Biochemist: The target is a TraR/DksA family transcriptional regulator from the Pseudomonas syringae group.

Target sequence: MTKEKLLAMRADDYMNAEQHAFFVELLQNMKVEIHERIEQSRIAIESLDTPADPADAASVEEERHWLVNVIDRDQRMLPQLEMALSRIAEDTFGWCD

Starting minibinder: MPLDLFVVPPWSGPDGGVTFALIPIEDDPDRVLVARLEFDDGNVLPTLTPEPLTWDEAFDRADEDAPADYIALMRREVEEARARQRAAAA

In silico complex, binder last:
Amino acid sequence: MTKEKLLAMRADDYMNAEQHAFFVELLQNMKVEIHERIEQSRIAIESLDTPADPADAASVEEERHWLVNVIDRDQRMLPQLEMALSRIAEDTFGWCD
Amino acid sequence: MPLDLFVVPPWSGPDGGVTFALIPIEDDPDRVLVARLEFDDGNVLPTLTPEPLTWDEAFDRADEDAPADYIALMRREVEEARARQRAAAA
């Protein structure tokens, strides 16, 4: 996506055909990225060990909380993305009254 | 044409959510457009920054809208996503 194309998309029409297509592609790519990140986060959690040293154990627990938080937020986002894409597919009324 | 973007994990309350998509500029790798997407029951309200920002400026803008732990999440996710893209390109 070029700078000039993005700036032109901010022009006079609120949701013209170009803006609509761009937004659909953005939401689809976001959905793909989020699915991939959930999988990568699950793999990362399975790779964590519990070290004997208490300082190292605290660091691993922070990493686990981080990964769980990412998965939780990503899982909450997926239904919103699917609903938004479905509403857009129902024509011009997909995201606003 | 597929977008090359980084999606930040959403910051949300119980009724909806906000997320950021960082969209790299094809001709300017040091800058990014920030798309803030506010979701409410399947409705989406997108907002793009009026001009490209540096990566640091993008994080500073998000700091105005989100808690500090969300900003730390943003920075970490962007760094990991960029590292992933570099590895895939190699």
């Amino acid at each position: 996506m070029t700078k000039e194309k993005l700036l032109a998309m901010r022009a006079d029409d609120y949701m013209n055909a170009e803006q609509h297509a761009f937004f659909v592609e953005l939401l689809q790519n976001m959905k793909v990225e989020i699915h991939e990140r959930i999988e990568q986060s699950r793999i990362a959690i399975e790779s964590l060990d519990t070290p004997a040293d208490p300082a190292d154990a605290a660091s691993v627990e922070e990493e686990r909380h981080w990964l769980v938080n990412v998965i939780d937020r990503d899982q909450r986002m997926l239904p919103q993305l699917e609903m938004a894409l479905s509403r857009i597919a129902e024509d011009t009324f997909g995201w606003c009254d | 044409m597929p977008l090359d973007l980084f999606v930040v994990p959403p910051w949300s309350g119980p009724d909806g959510g906000v997320t950021f998509a960082l969209i790299p500029i094809e001709d300017d790798p040091d800058r990014v457009l920030v798309a803030r997407l506010e979701f409410d029951d399947g409705n989406v309200l997108p907002t793009l920054t009026p001009e490209p920002l540096t990566w640091d400026e993008a994080f500073d803008r998000a700091d105005e809208d989100a808690p500090a732990d969300y900003i730390a999440l943003m920075r970490r996710e962007v760094e990991e996503a960029r590292a992933r893209q570099r590895a895939a390109a190699a």

All structures and binding effects here are computed, not measured.

How does Val44Thr, in the binder's third strand, alter recognition of the target?

Structural biologist: Predicted recognition worsens. Threonine swaps a methyl for a hydroxyl, but neither version docks convincingly, so contacts can't explain the decline. The starting design remains the parent.

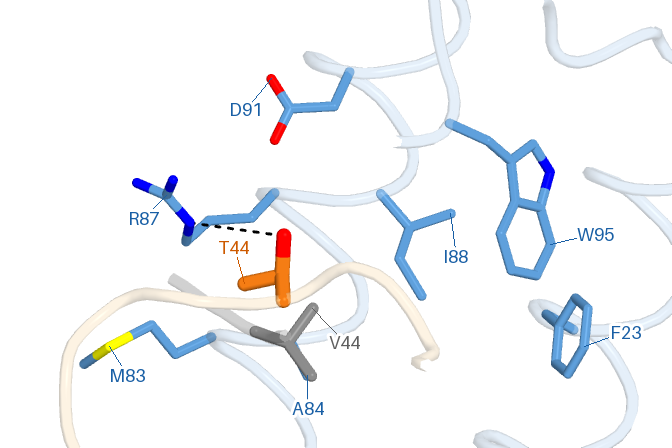
Binder Val44Thr near target Phe23, Ala84 and Arg87, with the old side chain gray, the new one orange and target residues blue. Dashes in these pictures mark polar contacts in a single prediction; only those that persist from model to model count as bonds in the text.

Biochemist: What would you anticipate from Phe39His, in the second strand?

Structural biologist: A decline in predicted binding. The ring becomes smaller and more polar, but the placement is still too uncertain to say why that matters. The parent stays.

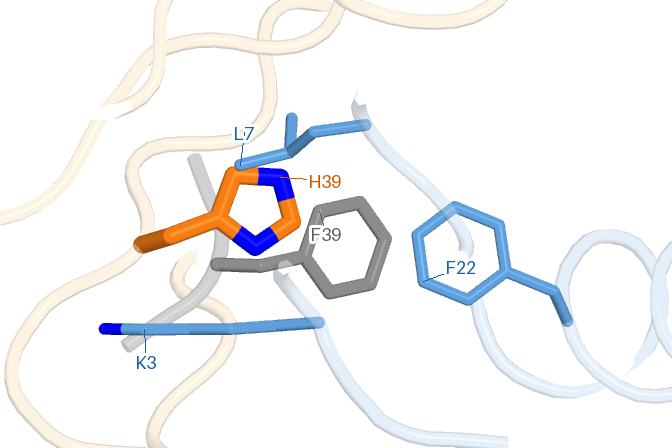
Binder Phe39His with target Lys3, Leu7 and Phe22, the old binder overlaid on the new pose.

Biochemist: Is Gly17Trp, in the first strand, harmful or helpful?

Structural biologist: Helpful, the predictions say. The complex now has a credible arrangement, with the tryptophan against target Arg76. Glycine has no side chain to offer, whereas a broad indole can stack on arginine, which may anchor the binder. This mutant becomes the parent.

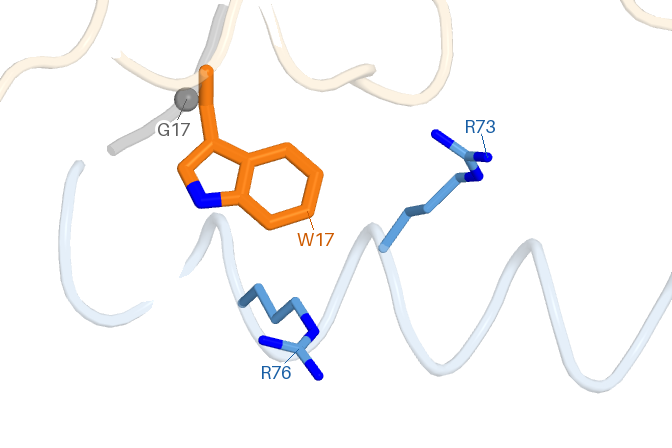
Binder Gly17Trp with target Arg73 and Arg76.

Biochemist: Is binding lost with Phe39Leu?

Structural biologist: No, it's predicted to be preserved. Like phenylalanine, leucine nestles against target Met77, Gln80 and Leu81, suggesting that a nonaromatic hydrophobe can serve. Binder Asp41 gains a backbone hydrogen bond to target Gln80, while binder Pro10 loses its own to target Arg73. We keep Phe39.

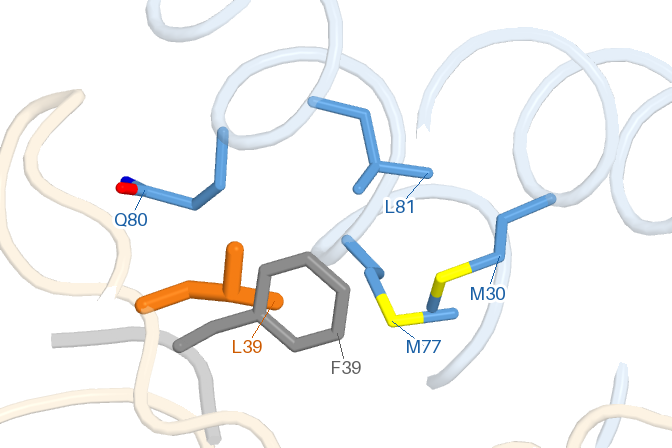
Binder Phe39Leu with target Met77, Gln80 and Leu81.

Biochemist: How does Thr49Lys affect recognition?

Structural biologist: It's essentially unchanged in the model. Neither residue at this loop position consistently reaches the target, so the new charge has no evident partner. A backbone hydrogen bond appears between binder Leu3 and target Asn29, but the parent stands.

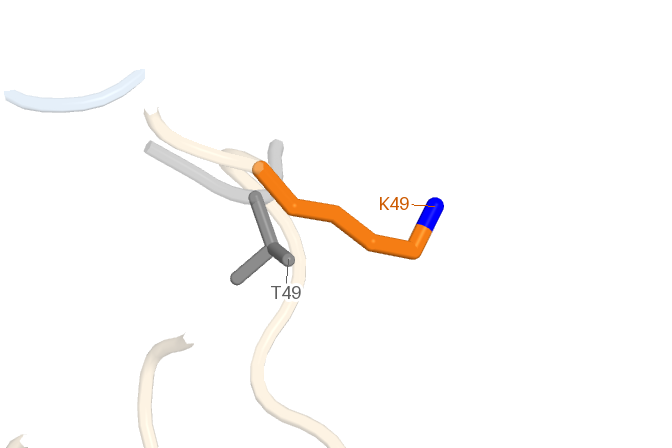
Binder Thr49Lys, with no target residue close enough to show.

Biochemist: If you tried Ala21Trp, what would you expect?

Structural biologist: A steep decline in predicted binding. This first-strand alanine sits against target Met30, and with tryptophan the binder no longer finds a reliable position. There is probably too little room for an indole, so alanine stays.

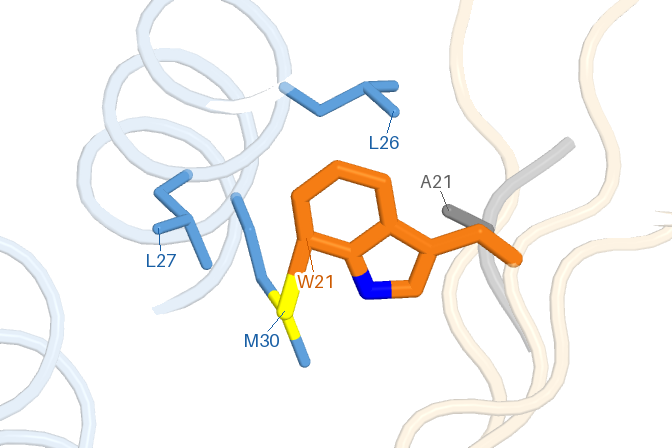
Binder Ala21Trp with target Leu26, Leu27 and Met30.

Biochemist: Does Pro50Leu hurt or help?

Structural biologist: Neither, going by the prediction. The loop proline grazes target Leu6, and leucine merely grazes target Leu7. Binder Leu48, Leu73 and Arg76 pick up contacts with target Leu6, Arg73 and Trp66, respectively, without a clear benefit. We leave it out.

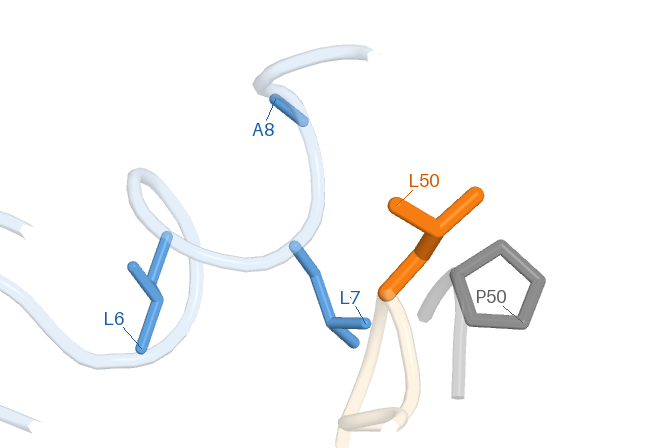
Binder Pro50Leu with target Leu6, Leu7 and Ala8.

Biochemist: Do we lose binding with Pro46Arg?

Structural biologist: Yes, predicted binding falls sharply. Pro46, in the third strand, rests on target Phe23, and the mutant has no dependable docking mode. A long, charged side chain is presumably a poor replacement for a compact nonpolar ring against that aromatic surface. Proline stays.

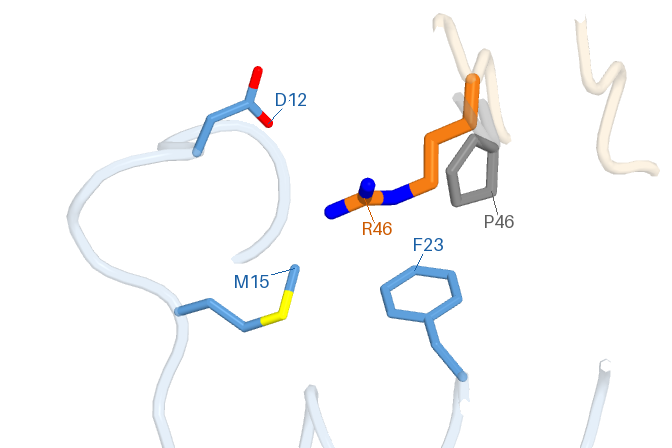
Binder Pro46Arg with target Asp12, Met15 and Phe23, the mutant overlaid on the earlier pose.

Biochemist: What does Gly42Glu do to recognition?

Structural biologist: Computed recognition is about the same. The loop glycine brushes target Gln80, Met83, Ala84 and Arg87. Glutamate hydrogen-bonds to Arg87, but the bond involves backbone and isn't a salt bridge. Binder Pro10 also loses its bond to target Arg73, perhaps offsetting any gain. The parent is unchanged.

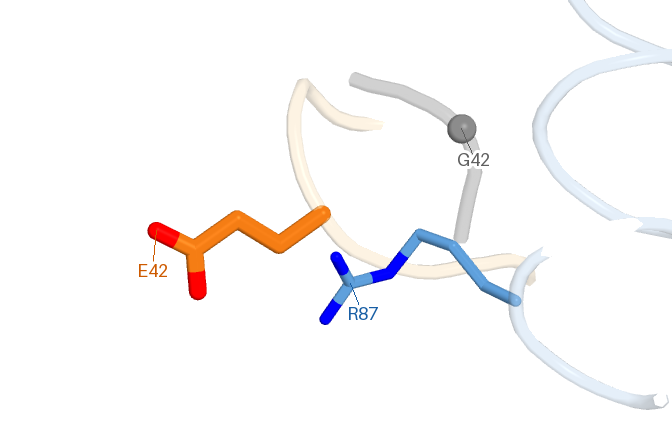
Binder Gly42Glu with target Arg87, the old binder overlaid on the new pose.

Biochemist: What would you anticipate from Thr49Ala?

Structural biologist: An improvement in predicted binding. Alanine makes no lasting contact with the target, just like threonine and lysine here, so the contacts don't explain it. The substitution is carried forward.

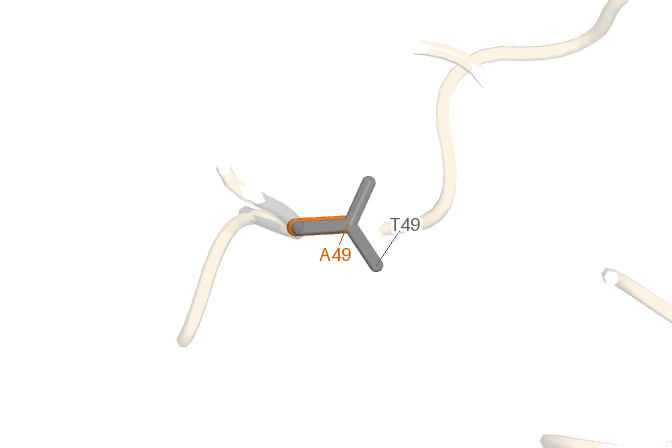
Binder Thr49Ala, with the old binder overlaid on the new pose and no target residue close enough to show.

Biochemist: Is Asp4Arg harmful or helpful?

Structural biologist: Helpful, according to the model. The aspartate, in the N-terminal loop, has no stable partner, whereas arginine forms a salt bridge with target Glu33. Binder Leu5 also settles against target Leu26. A longer, positive side chain plausibly suits that acidic neighbour, and this becomes the parent.

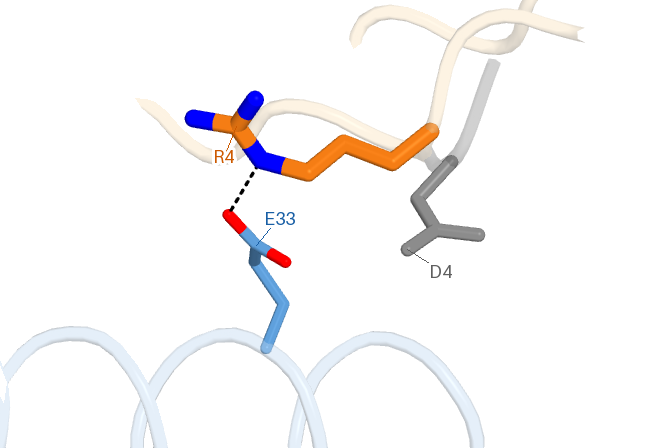
Binder Asp4Arg with target Glu33.

Biochemist: Is binding lost with Tyr70Glu, in the second helix?

Structural biologist: Yes, it's predicted to decline. Tyrosine lies against target Trp66 and hydrogen-bonds to target Arg73. Glutamate leans on Arg73 and forms a salt bridge with it, but gives up Trp66. Binder Asp69 loses Trp66 too, and binder Leu5 loses target Leu26. The charge pair seemingly can't repay the lost packing, so this parent keeps tyrosine.

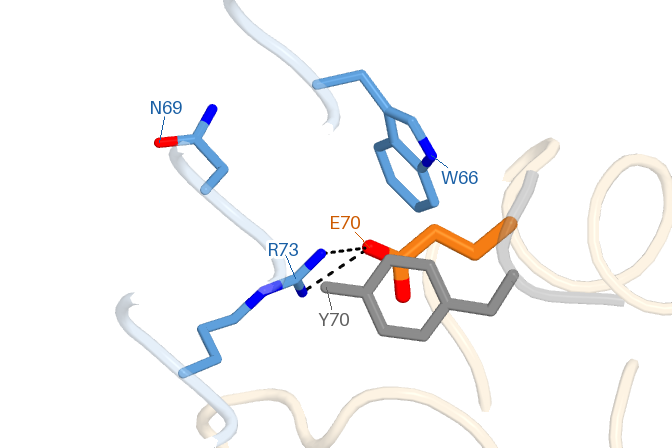
Binder Tyr70Glu with target Trp66, Asn69 and Arg73.

Biochemist: How does Phe39His alter recognition in the present parent?

Structural biologist: Predicted recognition worsens again. Phenylalanine contacts target Leu27, Met77, Gln80 and Leu81, and histidine retains only Gln80. Binder Trp17 shifts from target Arg73 and Arg76 to Met77 and Gln80, and binder Leu5 leaves target Leu26. Since leucine is tolerated at 39, histidine's polarity is the likely problem. Phe39 stays.

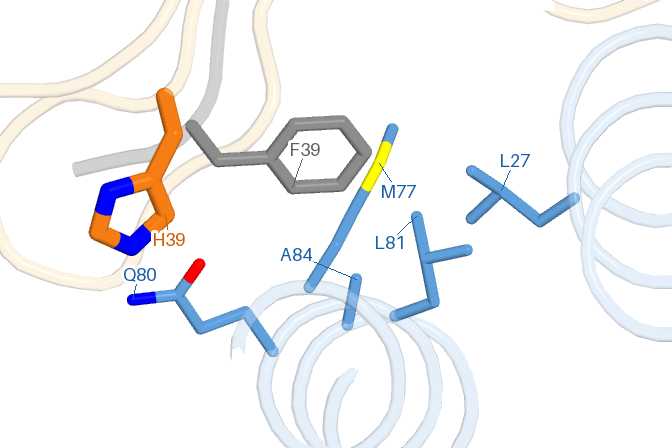
Binder Phe39His with target Leu27, Met77, Gln80 and Leu81.

Biochemist: What would you expect from Val8Leu, Leu48Tyr and Tyr70Glu together?

Structural biologist: Better predicted binding. Loop residue 8 goes from skimming target Arg37 to making a backbone hydrogen bond with it. Tyr48, in the third strand, contacts target Phe22 as leucine does, now with an aromatic ring. Glu70 forms its salt bridge with target Arg73 while keeping the Trp66 contact.

Elsewhere, binder Pro9 meets target Trp66 as binder Asp69 leaves it, binder Pro10 makes a backbone hydrogen bond with target Arg73, and binder Arg76 pairs with target Glu63. All three substitutions enter the parent, though none can be credited individually, and Tyr70Glu alone is unfavorable.

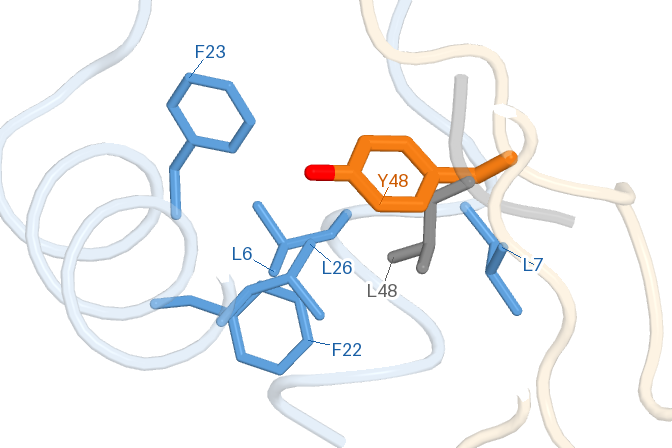
Binder Leu48Tyr with target Leu6, Leu7, Phe22, Phe23 and Leu26.

Biochemist: Does Thr47Ile harm or help?

Structural biologist: It does considerable harm in the prediction. Neither side chain at this third-strand position steadily engages the target, yet binder Pro9 and Glu70 lose target Trp66, and binder Arg76 loses target Glu63. The effect looks indirect, perhaps through a shift in the binder's fold. We keep threonine.

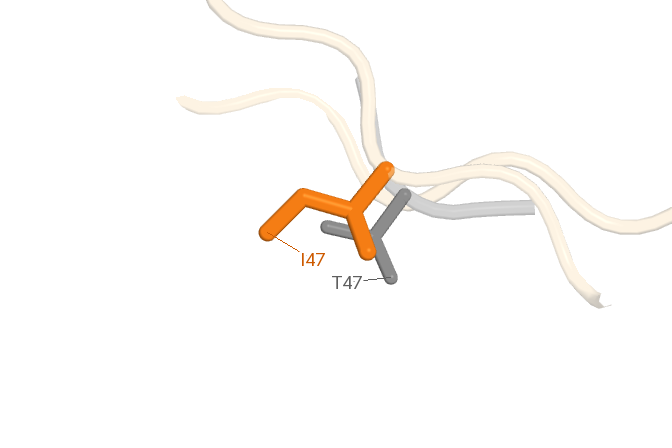
Binder Thr47Ile, with no target residue close enough to show.

Biochemist: Is binding lost with Met1Ser?

Structural biologist: No, predicted binding improves. The terminal methionine has no regular contact, serine only just reaches target Glu25, and binder Pro9 loses target Trp66. Those changes hardly account for the gain, but this mutant becomes the parent.

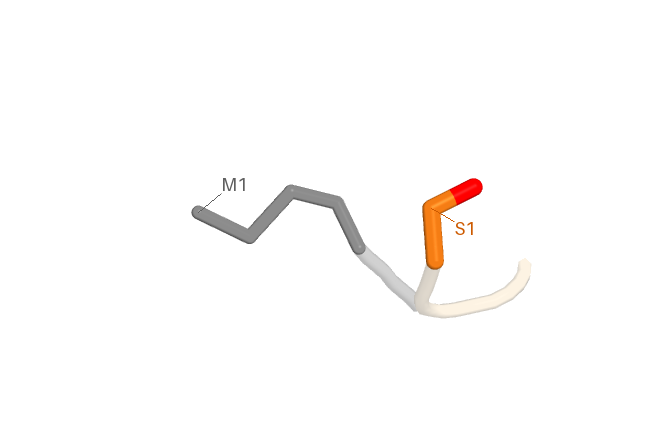
Binder Met1Ser, with no target residue close enough to show.

Biochemist: How does Pro2Lys change recognition?

Structural biologist: It stays much the same in the model. Both loop residues make only glancing contact with target Glu25, and lysine forms no salt bridge despite its charge. Binder Pro9 regains target Trp66 while binder Trp17 loses target Gln80. The parent stands.

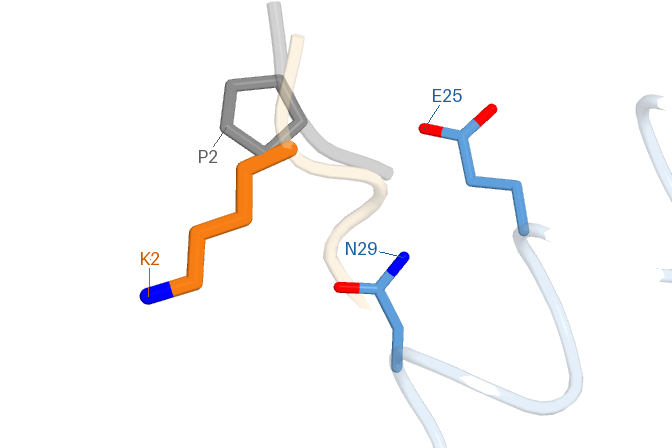
Binder Pro2Lys with target Glu25 and Asn29.

Biochemist: Which design comes out best overall?

Structural biologist: The one carrying Met1Ser, Asp4Arg, Val8Leu, Gly17Trp, Leu48Tyr, Thr49Ala and Tyr70Glu. It is predicted to bind far better than the start, with a confidently modelled interface.

Final sequence: SPLRLFVLPPWSGPDGWVTFALIPIEDDPDRVLVARLEFDDGNVLPTYAPEPLTWDEAFDRADEDAPADEIALMRREVEEARARQRAAAA

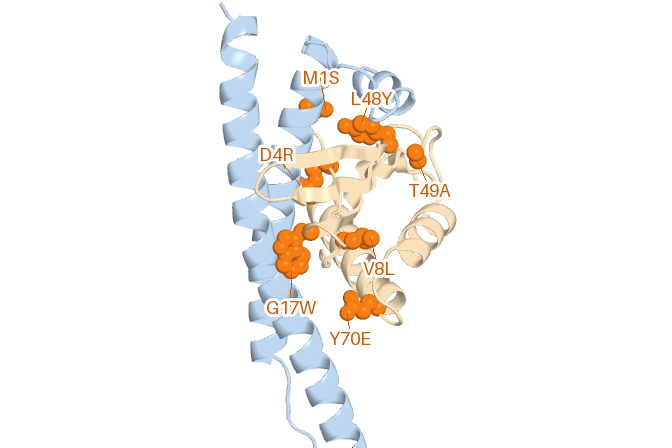
The final complex, with the target pale blue, the binder pale orange and side chains that differ from the start as orange spheres.

Biochemist: So what does this target want from a binder?

Structural biologist: The predictions favor nonpolar side chains across its helices. Binder Phe39 sits among target Leu27, Met30, Met77, Gln80 and Leu81, and leucine also serves there. Binder Leu37, Val44 and Pro46 cover target Phe23, and Tyr48 covers target Phe22. Binder Trp17 offers a large aromatic face to target Arg73, Arg76 and Gln80.

The binder's N-terminal loop lays Leu3, Leu5 and Val7 along the target helix from Glu25 to Ile34, with backbone hydrogen bonds to Glu25, Asn29 and Arg37. Its second helix surrounds target Trp66 with Glu70, Leu73, Met74 and Glu77. Binder Glu70 and Arg76 complement the charges of target Arg73 and Glu63. Arginine is favored at binder position 4, although its bridge to target Glu33 isn't among the final interface's main contacts.

The predictions argue against bulk at binder position 21, histidine at 39, arginine at 46 and a salt bridge bought at the cost of packing on target Trp66. They also favor binder Thr47 and Ala49, even though neither steadily touches the target.